# A helical minibinder against a cyclic nucleotide-binding domain protein

A phenylalanine stood out near the N terminus of the target, a cyclic nucleotide-binding domain-containing protein from the Telluria group. Several side chains of a 93-residue minibinder gathered around its ring, and the site continued across other aromatic residues to a polar edge.

Target sequence: MFDEFNRILAPHVVEVHFRKGEYLQRAGVPASVAYWLYRGVARRGMITKDGSDVTMAFSSEGDSCGSHHDLLAAQDGQPAQEFIIAETPVTAIRVEWATMARLREEHSLMREYYLKVSEHSIRRYSQSCLVRSMTSANCRLAAFREQYPGLEQRISQKSLASFLGITPQYMSTLLRQEQERGGD

Starting binder: MSEERKKTLEAIEETEENLEEEIIEKKINPHVLGMKLGFRIQLALSKKAAAEFARELFEILHPENDPEETVEAMKEFLEEVKKEIKKEAEEEE

A model of the two together, with the target as the first chain:
């Protein structure tokens, strides 16, 4: 029944808060938790070996937030490759990944939920791959705006540039050129 | 109408039938209710509409809100979501 899902999950969820700039997940330690965002924006990214900040995704209100790759890798004792950082103050619901794994083994309702969440995540990941395959920064910016409606005004230009794979200076140039064309 | 839209409408109607039990009688954690409905909405609506409803949903379900006011706000909210689901389903045709 509808109340059975809530009875199973409710003892295991905790409300948590992050200030802007705090980490929900740090690279270099095994990942162990997933989040659902109540309020705010989180950025999932990594620092490459040459020191570049690369943004993989953003999460906002209603999104699940976690690195499936790192959560699976943690089962093999591997440290997280990605960080998750609060772009704004964040209120989220936290659950232990090991607890979710156990609940899936114990309850078919939790397995069904996990399957649906996973299918949704695969679709979102596929969309992000398509965006990243675009060669034009203008096309990637347009795709970002479609994928993340309203988010551009809630994150820094630096974070947006990181997602687009361009420098902050070029981000500023790109936006200036867009304003000039829109004025025509 | 898609299978996900139909399932979401069914989940909404079930929620409407049980709102007082779930919220006022405290038989359900409002965070878990918000997670479930928020996810159903993401499956049934466009990204823009889903994001807008998700922000509203979590404000309505805030733990500090008065439970009776929460039930009233949830009734209005769920009607708005149902209308948007039906509107988007018609546009797909």

Nothing was measured in a laboratory; all structures and effects were computed. Each candidate was made by changing the working design, the best binder up to that point.

## The two flanks of the site

The first candidate was A11->F/R55->D. Binder A11, in helix 1, had no steady contact, while R55, in helix 3, formed a salt bridge with target E61 near target R154. The pair scored far below the start, and no reliable complex emerged. An aspartate facing E61 may have been repelled, but the added bulk at position 11 could also have been responsible.

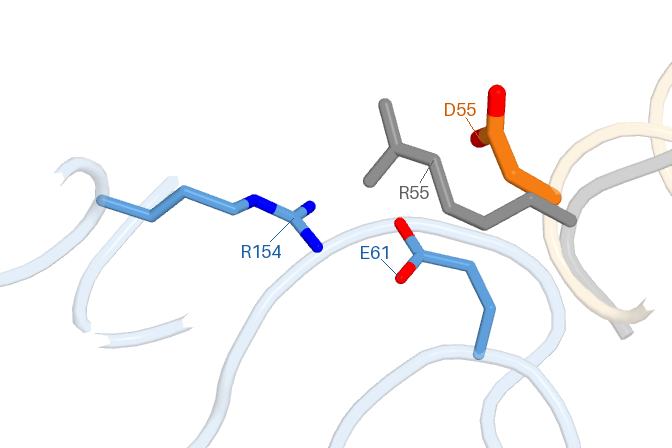
R55->D beside target E61 and R154, with the old side chain gray, the new one orange and target residues blue. Only one of the repeated predictions is pictured each time, with dashes for its possible hydrogen bonds; only those that persist from model to model count as bonds in the text.

I28->R/K36->R altered a loop isoleucine resting on target F2 and N6, and a helix 2 lysine lying against target F2 and F5. It was predicted to be deleterious. R28 found no lasting partner and R36 kept only F5, suggesting that uncovering the F2 ring was costly.

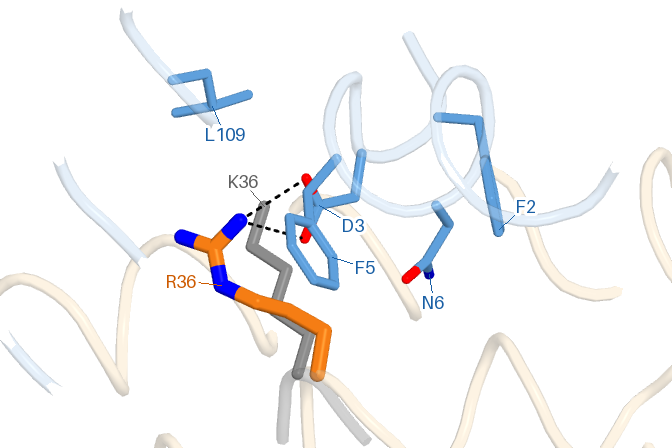
K36->R with target F2, D3, F5 and N6.

E14->W replaced a helix 1 glutamate that leaned on target F2. This candidate scored above the start and became the working design. The tryptophan touched target F2 and D3, and binder A11 also reached F2. A broad indole probably covered the ring better than a carboxylate did.

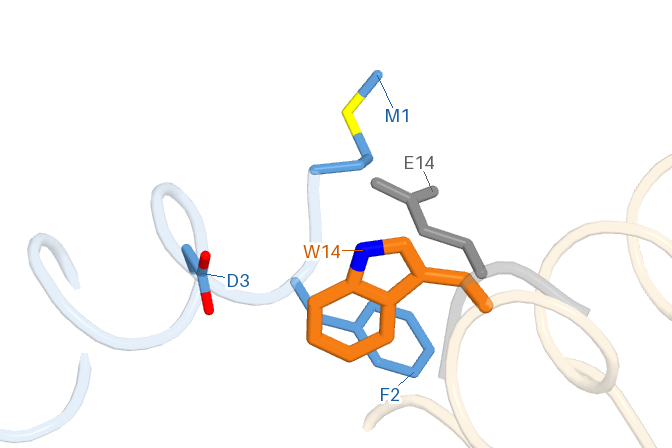
E14->W with target M1, F2 and D3.

K36->Y exchanged the lysine, now against target F2, F5 and Y113, for an aromatic residue. The prediction was neutral, and lysine stayed. Tyrosine kept F2 and F5 and reached target M1 in place of Y113, apparently an even trade.

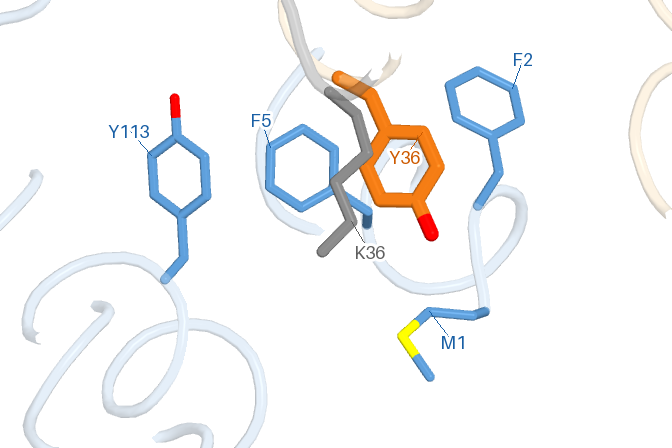
K36->Y among target M1, F2, F5 and Y113.

In helix 3, K47->R changed a lysine that hydrogen-bonded to target Q127. It scored level with the working design and was not kept. Arginine lay against target R124, Q147 and P149 and bonded to the Q147 backbone, gains perhaps offset by the positive charge of R124.

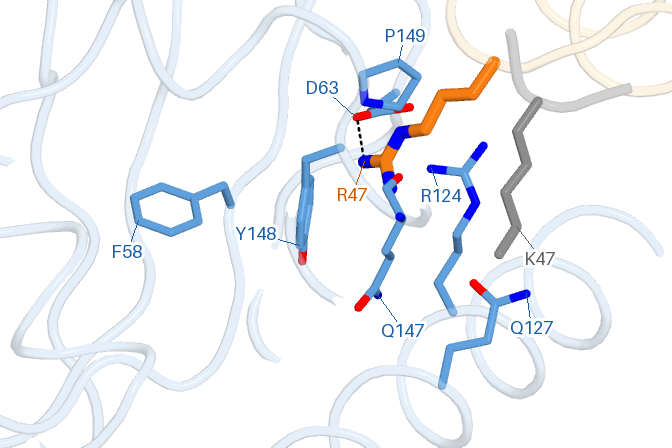
K47->R with target R124, Q127, Q147 and P149.

## The central helix and its surroundings

W14->I/M35->R removed the tryptophan covering target F2 and D3, along with a helix 2 methionine seated on target L9, W36 and Y113. Together they were predicted to be deleterious. I14 made no steady contact, while R35 stayed on W36 and hydrogen-bonded to target S64 and Y113. Either the lost cover or a charge in largely nonpolar surroundings could explain the decline.

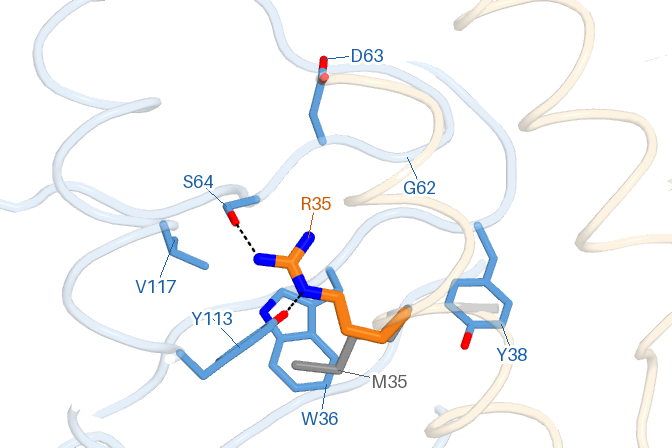
M35->R with target W36, S64 and Y113.

K47->I/K48->F made two helix 3 lysines hydrophobic; the first had bonded to target Q127 and the second had rested on target P149. The candidate scored far below the working design and could not be placed with confidence. This edge may have needed polar or positive side chains, plausibly because the target carried acidic residues nearby.

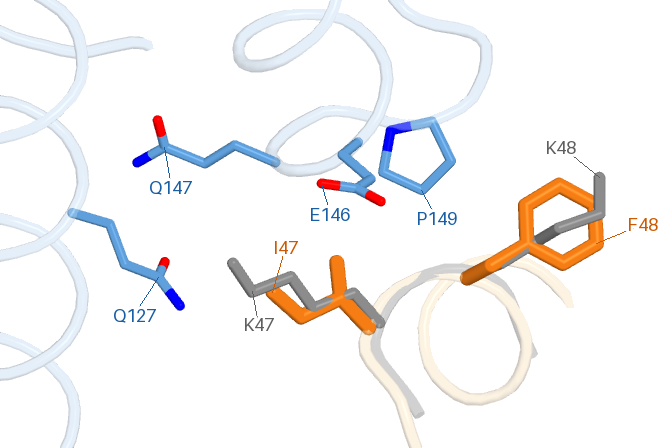
K47->I/K48->F with target Q127, E146, Q147 and P149.

In E22->N/L33->V, the helix 1 glutamate had sat near the like charge of target D3, and the helix 2 leucine had touched target F2. The predicted effect was deleterious. N22 held no contact, V33 only grazed target N6, and the backbones of binder K27 and N29 lost their hydrogen bonds to N6. Those losses and the retreat from F2 probably outweighed any relief of repulsion.

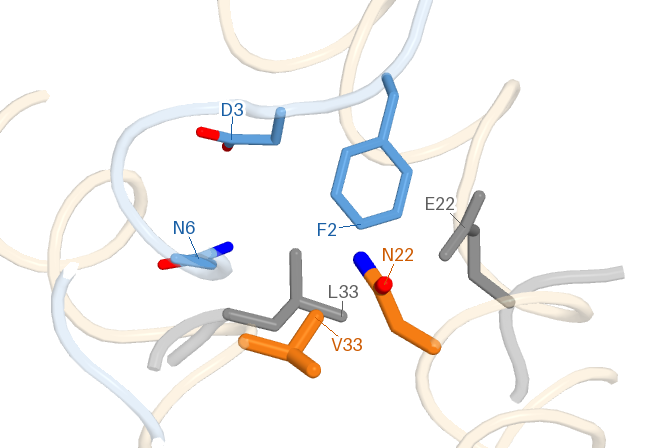
E22->N/L33->V with target F2, D3 and N6.

Q42->G/K47->R involved a helix 2 glutamine that hydrogen-bonded to target D63 and the backbone of target G62, plus the lysine bonded to target Q127. It scored far below the working design, with no dependable binding pose. Since K47->R alone had been neutral, glycine was the likely cause: it removed the bonding side chain and may have loosened the helix.

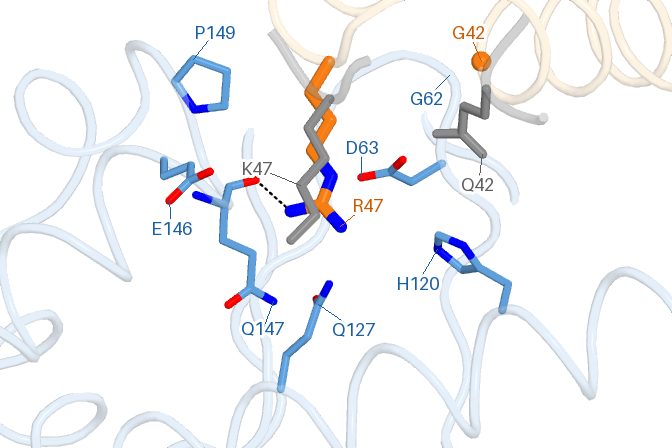
Q42->G/K47->R with target G62, D63, Q127 and Q147.

E4->D/Q42->E shortened the helix 1 glutamate paired with target K116 and turned the glutamine at target G62 and D63 into an acid. This was predicted to be deleterious. D4 kept the salt bridge. E42 gained a hydrogen bond to target H120 and a salt bridge to target R124, but lost the original bonds and sat near the negative D63. The site therefore seemed to prefer an amide, which can donate hydrogen bonds where a carboxylate cannot.

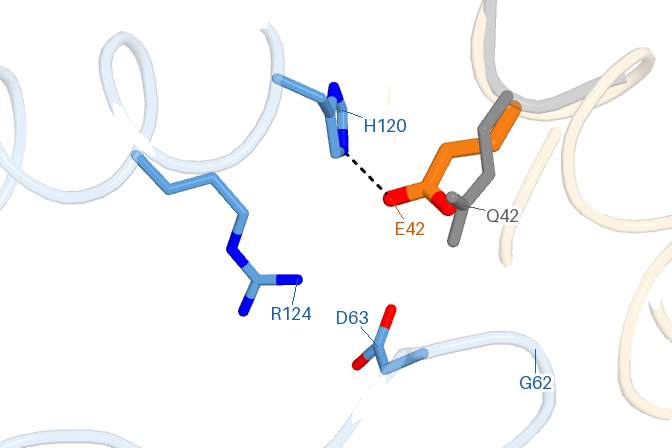
Q42->E with target G62, D63, H120 and R124.

V32->F/F58->V enlarged a helix 2 valine tucked against target F5, N6 and A10, and shrank a helix 3 phenylalanine lying on target Y38, E61 and G62. The result scored far below the working design, and its placement was uncertain. Crowding at position 32, a gap at position 58, or both may have been to blame.

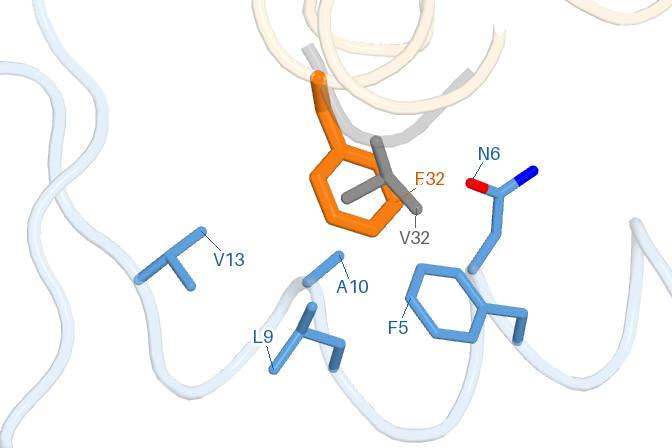
V32->F with target F5, N6, L9, A10 and V13.

M35->E put an acid in place of the methionine on target L9, W36 and Y113. This single change was predicted to be strongly deleterious. No convincing complex remained, probably because burying a carboxylate against these side chains would strip away its water with little compensation.

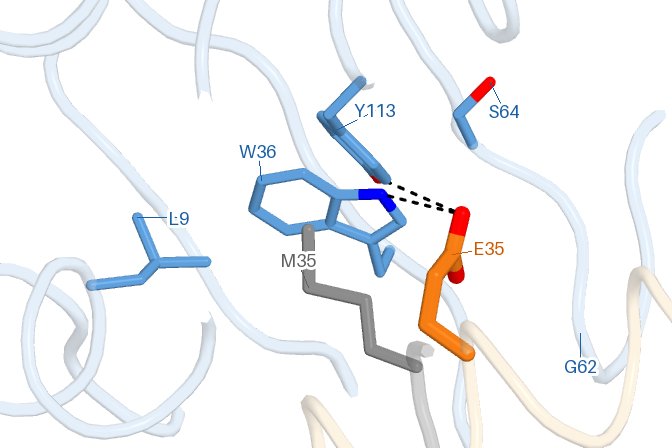
M35->E with target L9, W36 and Y113.

## The target's N-terminal helix and neighboring strands

W14->E/K36->M restored glutamate where tryptophan had covered target F2 and D3, and replaced the lysine on target F2, F5 and Y113. The combination was predicted to be neutral and was set aside. E14 hydrogen-bonded to the backbone of target M1, and M36 kept the lysine's partners. Because tryptophan had earlier outscored glutamate, the uncharged methionine probably made up the difference.

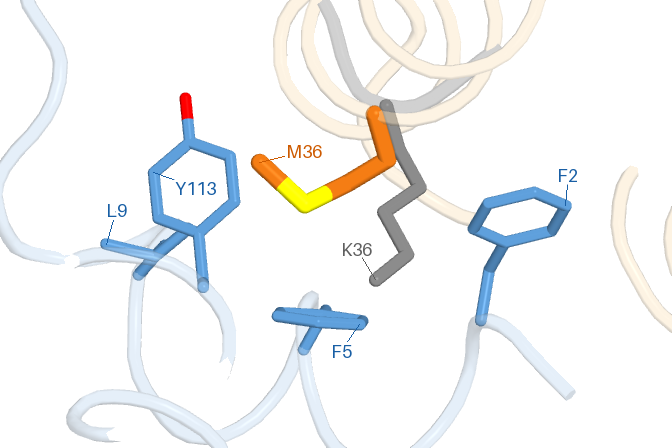
K36->M with target F2, F5, L9 and Y113.

N29->E changed a loop asparagine whose backbone bonded to target N6. It scored below the working design. E29 kept that bond and touched target A10, but binder K27 lost its own backbone bond to N6. Asparagine may have helped to hold the loop in shape.

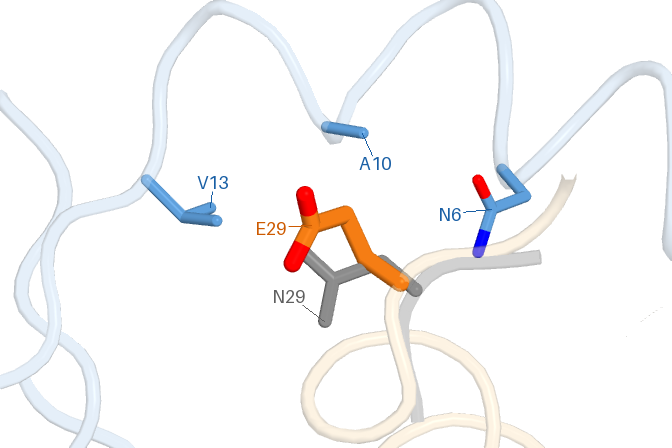
N29->E with target N6, A10 and V13.

W14->E/K36->I again replaced the tryptophan on target F2 and D3 and the lysine on target F2, F5 and Y113. It was predicted to be beneficial, and both changes were carried forward. E14 bonded to the target M1 backbone and touched F2, I36 retained the lysine's partners, and binder I28 and L37 reached F2. Only position 36 distinguished this candidate from W14->E/K36->M, so the branched, less flexible isoleucine seemed to fit the aromatic patch better than methionine.

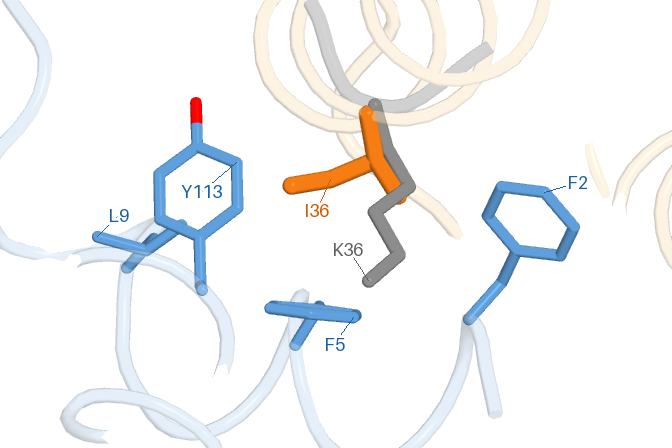
K36->I with target F2, F5, L9 and Y113.

M35->I changed the methionine that now lay on target W36 and I93. The candidate scored about even with the working design, which kept methionine. Isoleucine met the same partners, suggesting that nonpolar character mattered more here than exact shape.

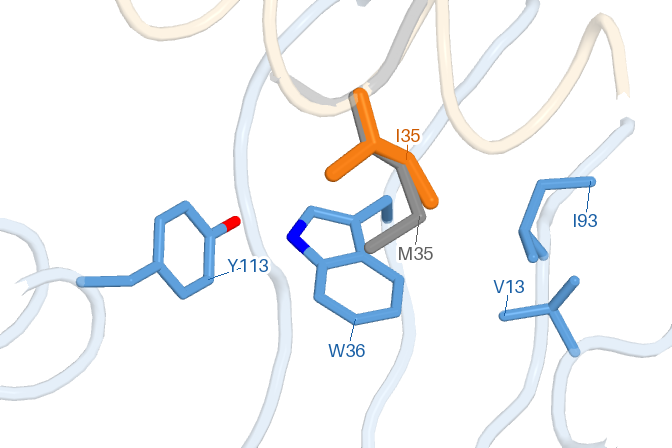
M35->I with target V13, W36, I93 and Y113.

T15->L/H62->D replaced a helix 1 threonine that only brushed target F2 and a loop histidine that lay against target Y38, with a backbone hydrogen bond. The pair scored above the working design and took its place. L15 settled on F2, D62 had no steady contact, and binder H31 gained a backbone hydrogen bond with Y38. Fuller burial of F2 was a plausible reason, although neither change was tested alone.

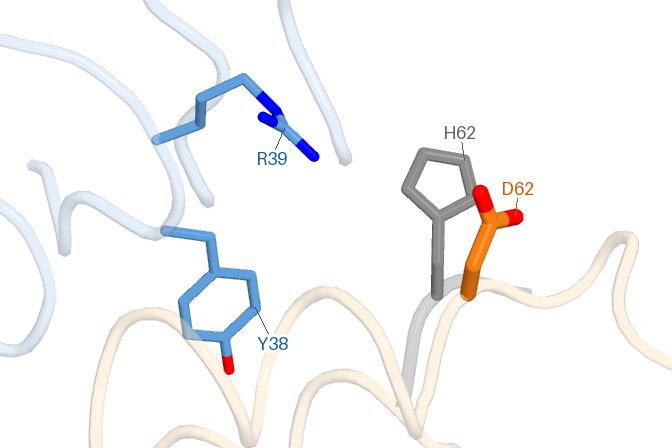
H62->D with target Y38 and R39.

N29->L/L33->S altered the loop asparagine bonded through its backbone to target N6 and the leucine on target F2. It was predicted to be deleterious. S33 still touched F2 and hydrogen-bonded to N6, but L29 held no contact, binder K27 lost its bond to N6, and binder I28 left F2. The new bond apparently could not pay for the disturbed loop.

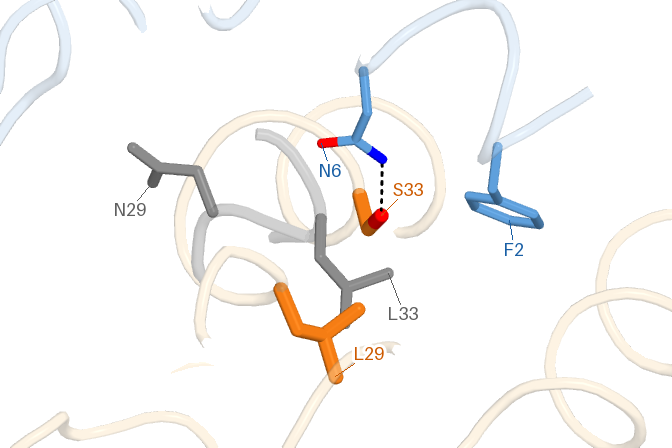
N29->L/L33->S with target F2 and N6, the old binder superimposed on the new pose.

## The whole interface

The best design carried T15->L/K36->I/H62->D, with position 14 back at its original glutamate. It scored far above the start, and its interface was predicted with confidence.

Final binder: MSEERKKTLEAIEELEENLEEEIIEKKINPHVLGMILGFRIQLALSKKAAAEFARELFEILDPENDPEETVEAMKEFLEEVKKEIKKEAEEEE

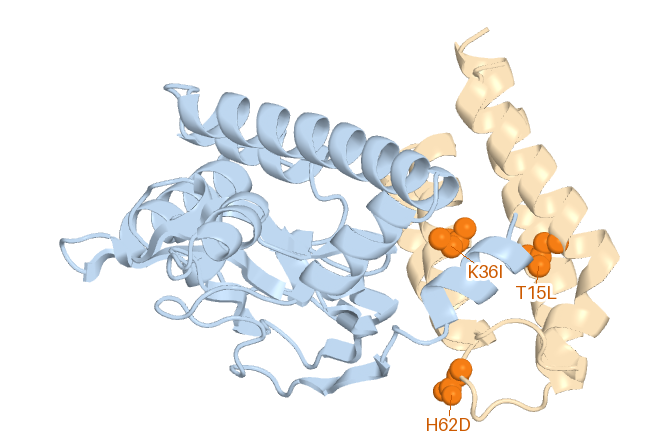
The final complex, with the target pale blue, the binder pale orange and side chains that differ from the start as orange spheres.

The predictions favored a nonpolar enclosure for target F2, supplied by binder A11, L15, I28, L33, I36 and L37, with isoleucine the best residue tried at position 36. Beside it, they favored keeping binder N29, in a loop whose backbone bonded to target N6. Binder position 35 suited methionine or isoleucine against target W36, and position 42 a glutamine bonding to target G62 and D63.

The best design also retained a compact V32, an aromatic F58 and basic K47, K48 and R55, although the support for these came from paired changes. Binder H31 on target E15 and Y38, binder F39 on the target helix from Y113 to H120, and binder E59 paired with target R39 were never varied.

The predictions disfavored charge at binder position 35, glycine or an acid at 42, and candidates that uncovered target F2 or loosened the loop from target N6. Extra hydrogen bonds and salt bridges did not rescue the candidates that gained them while disturbing those features.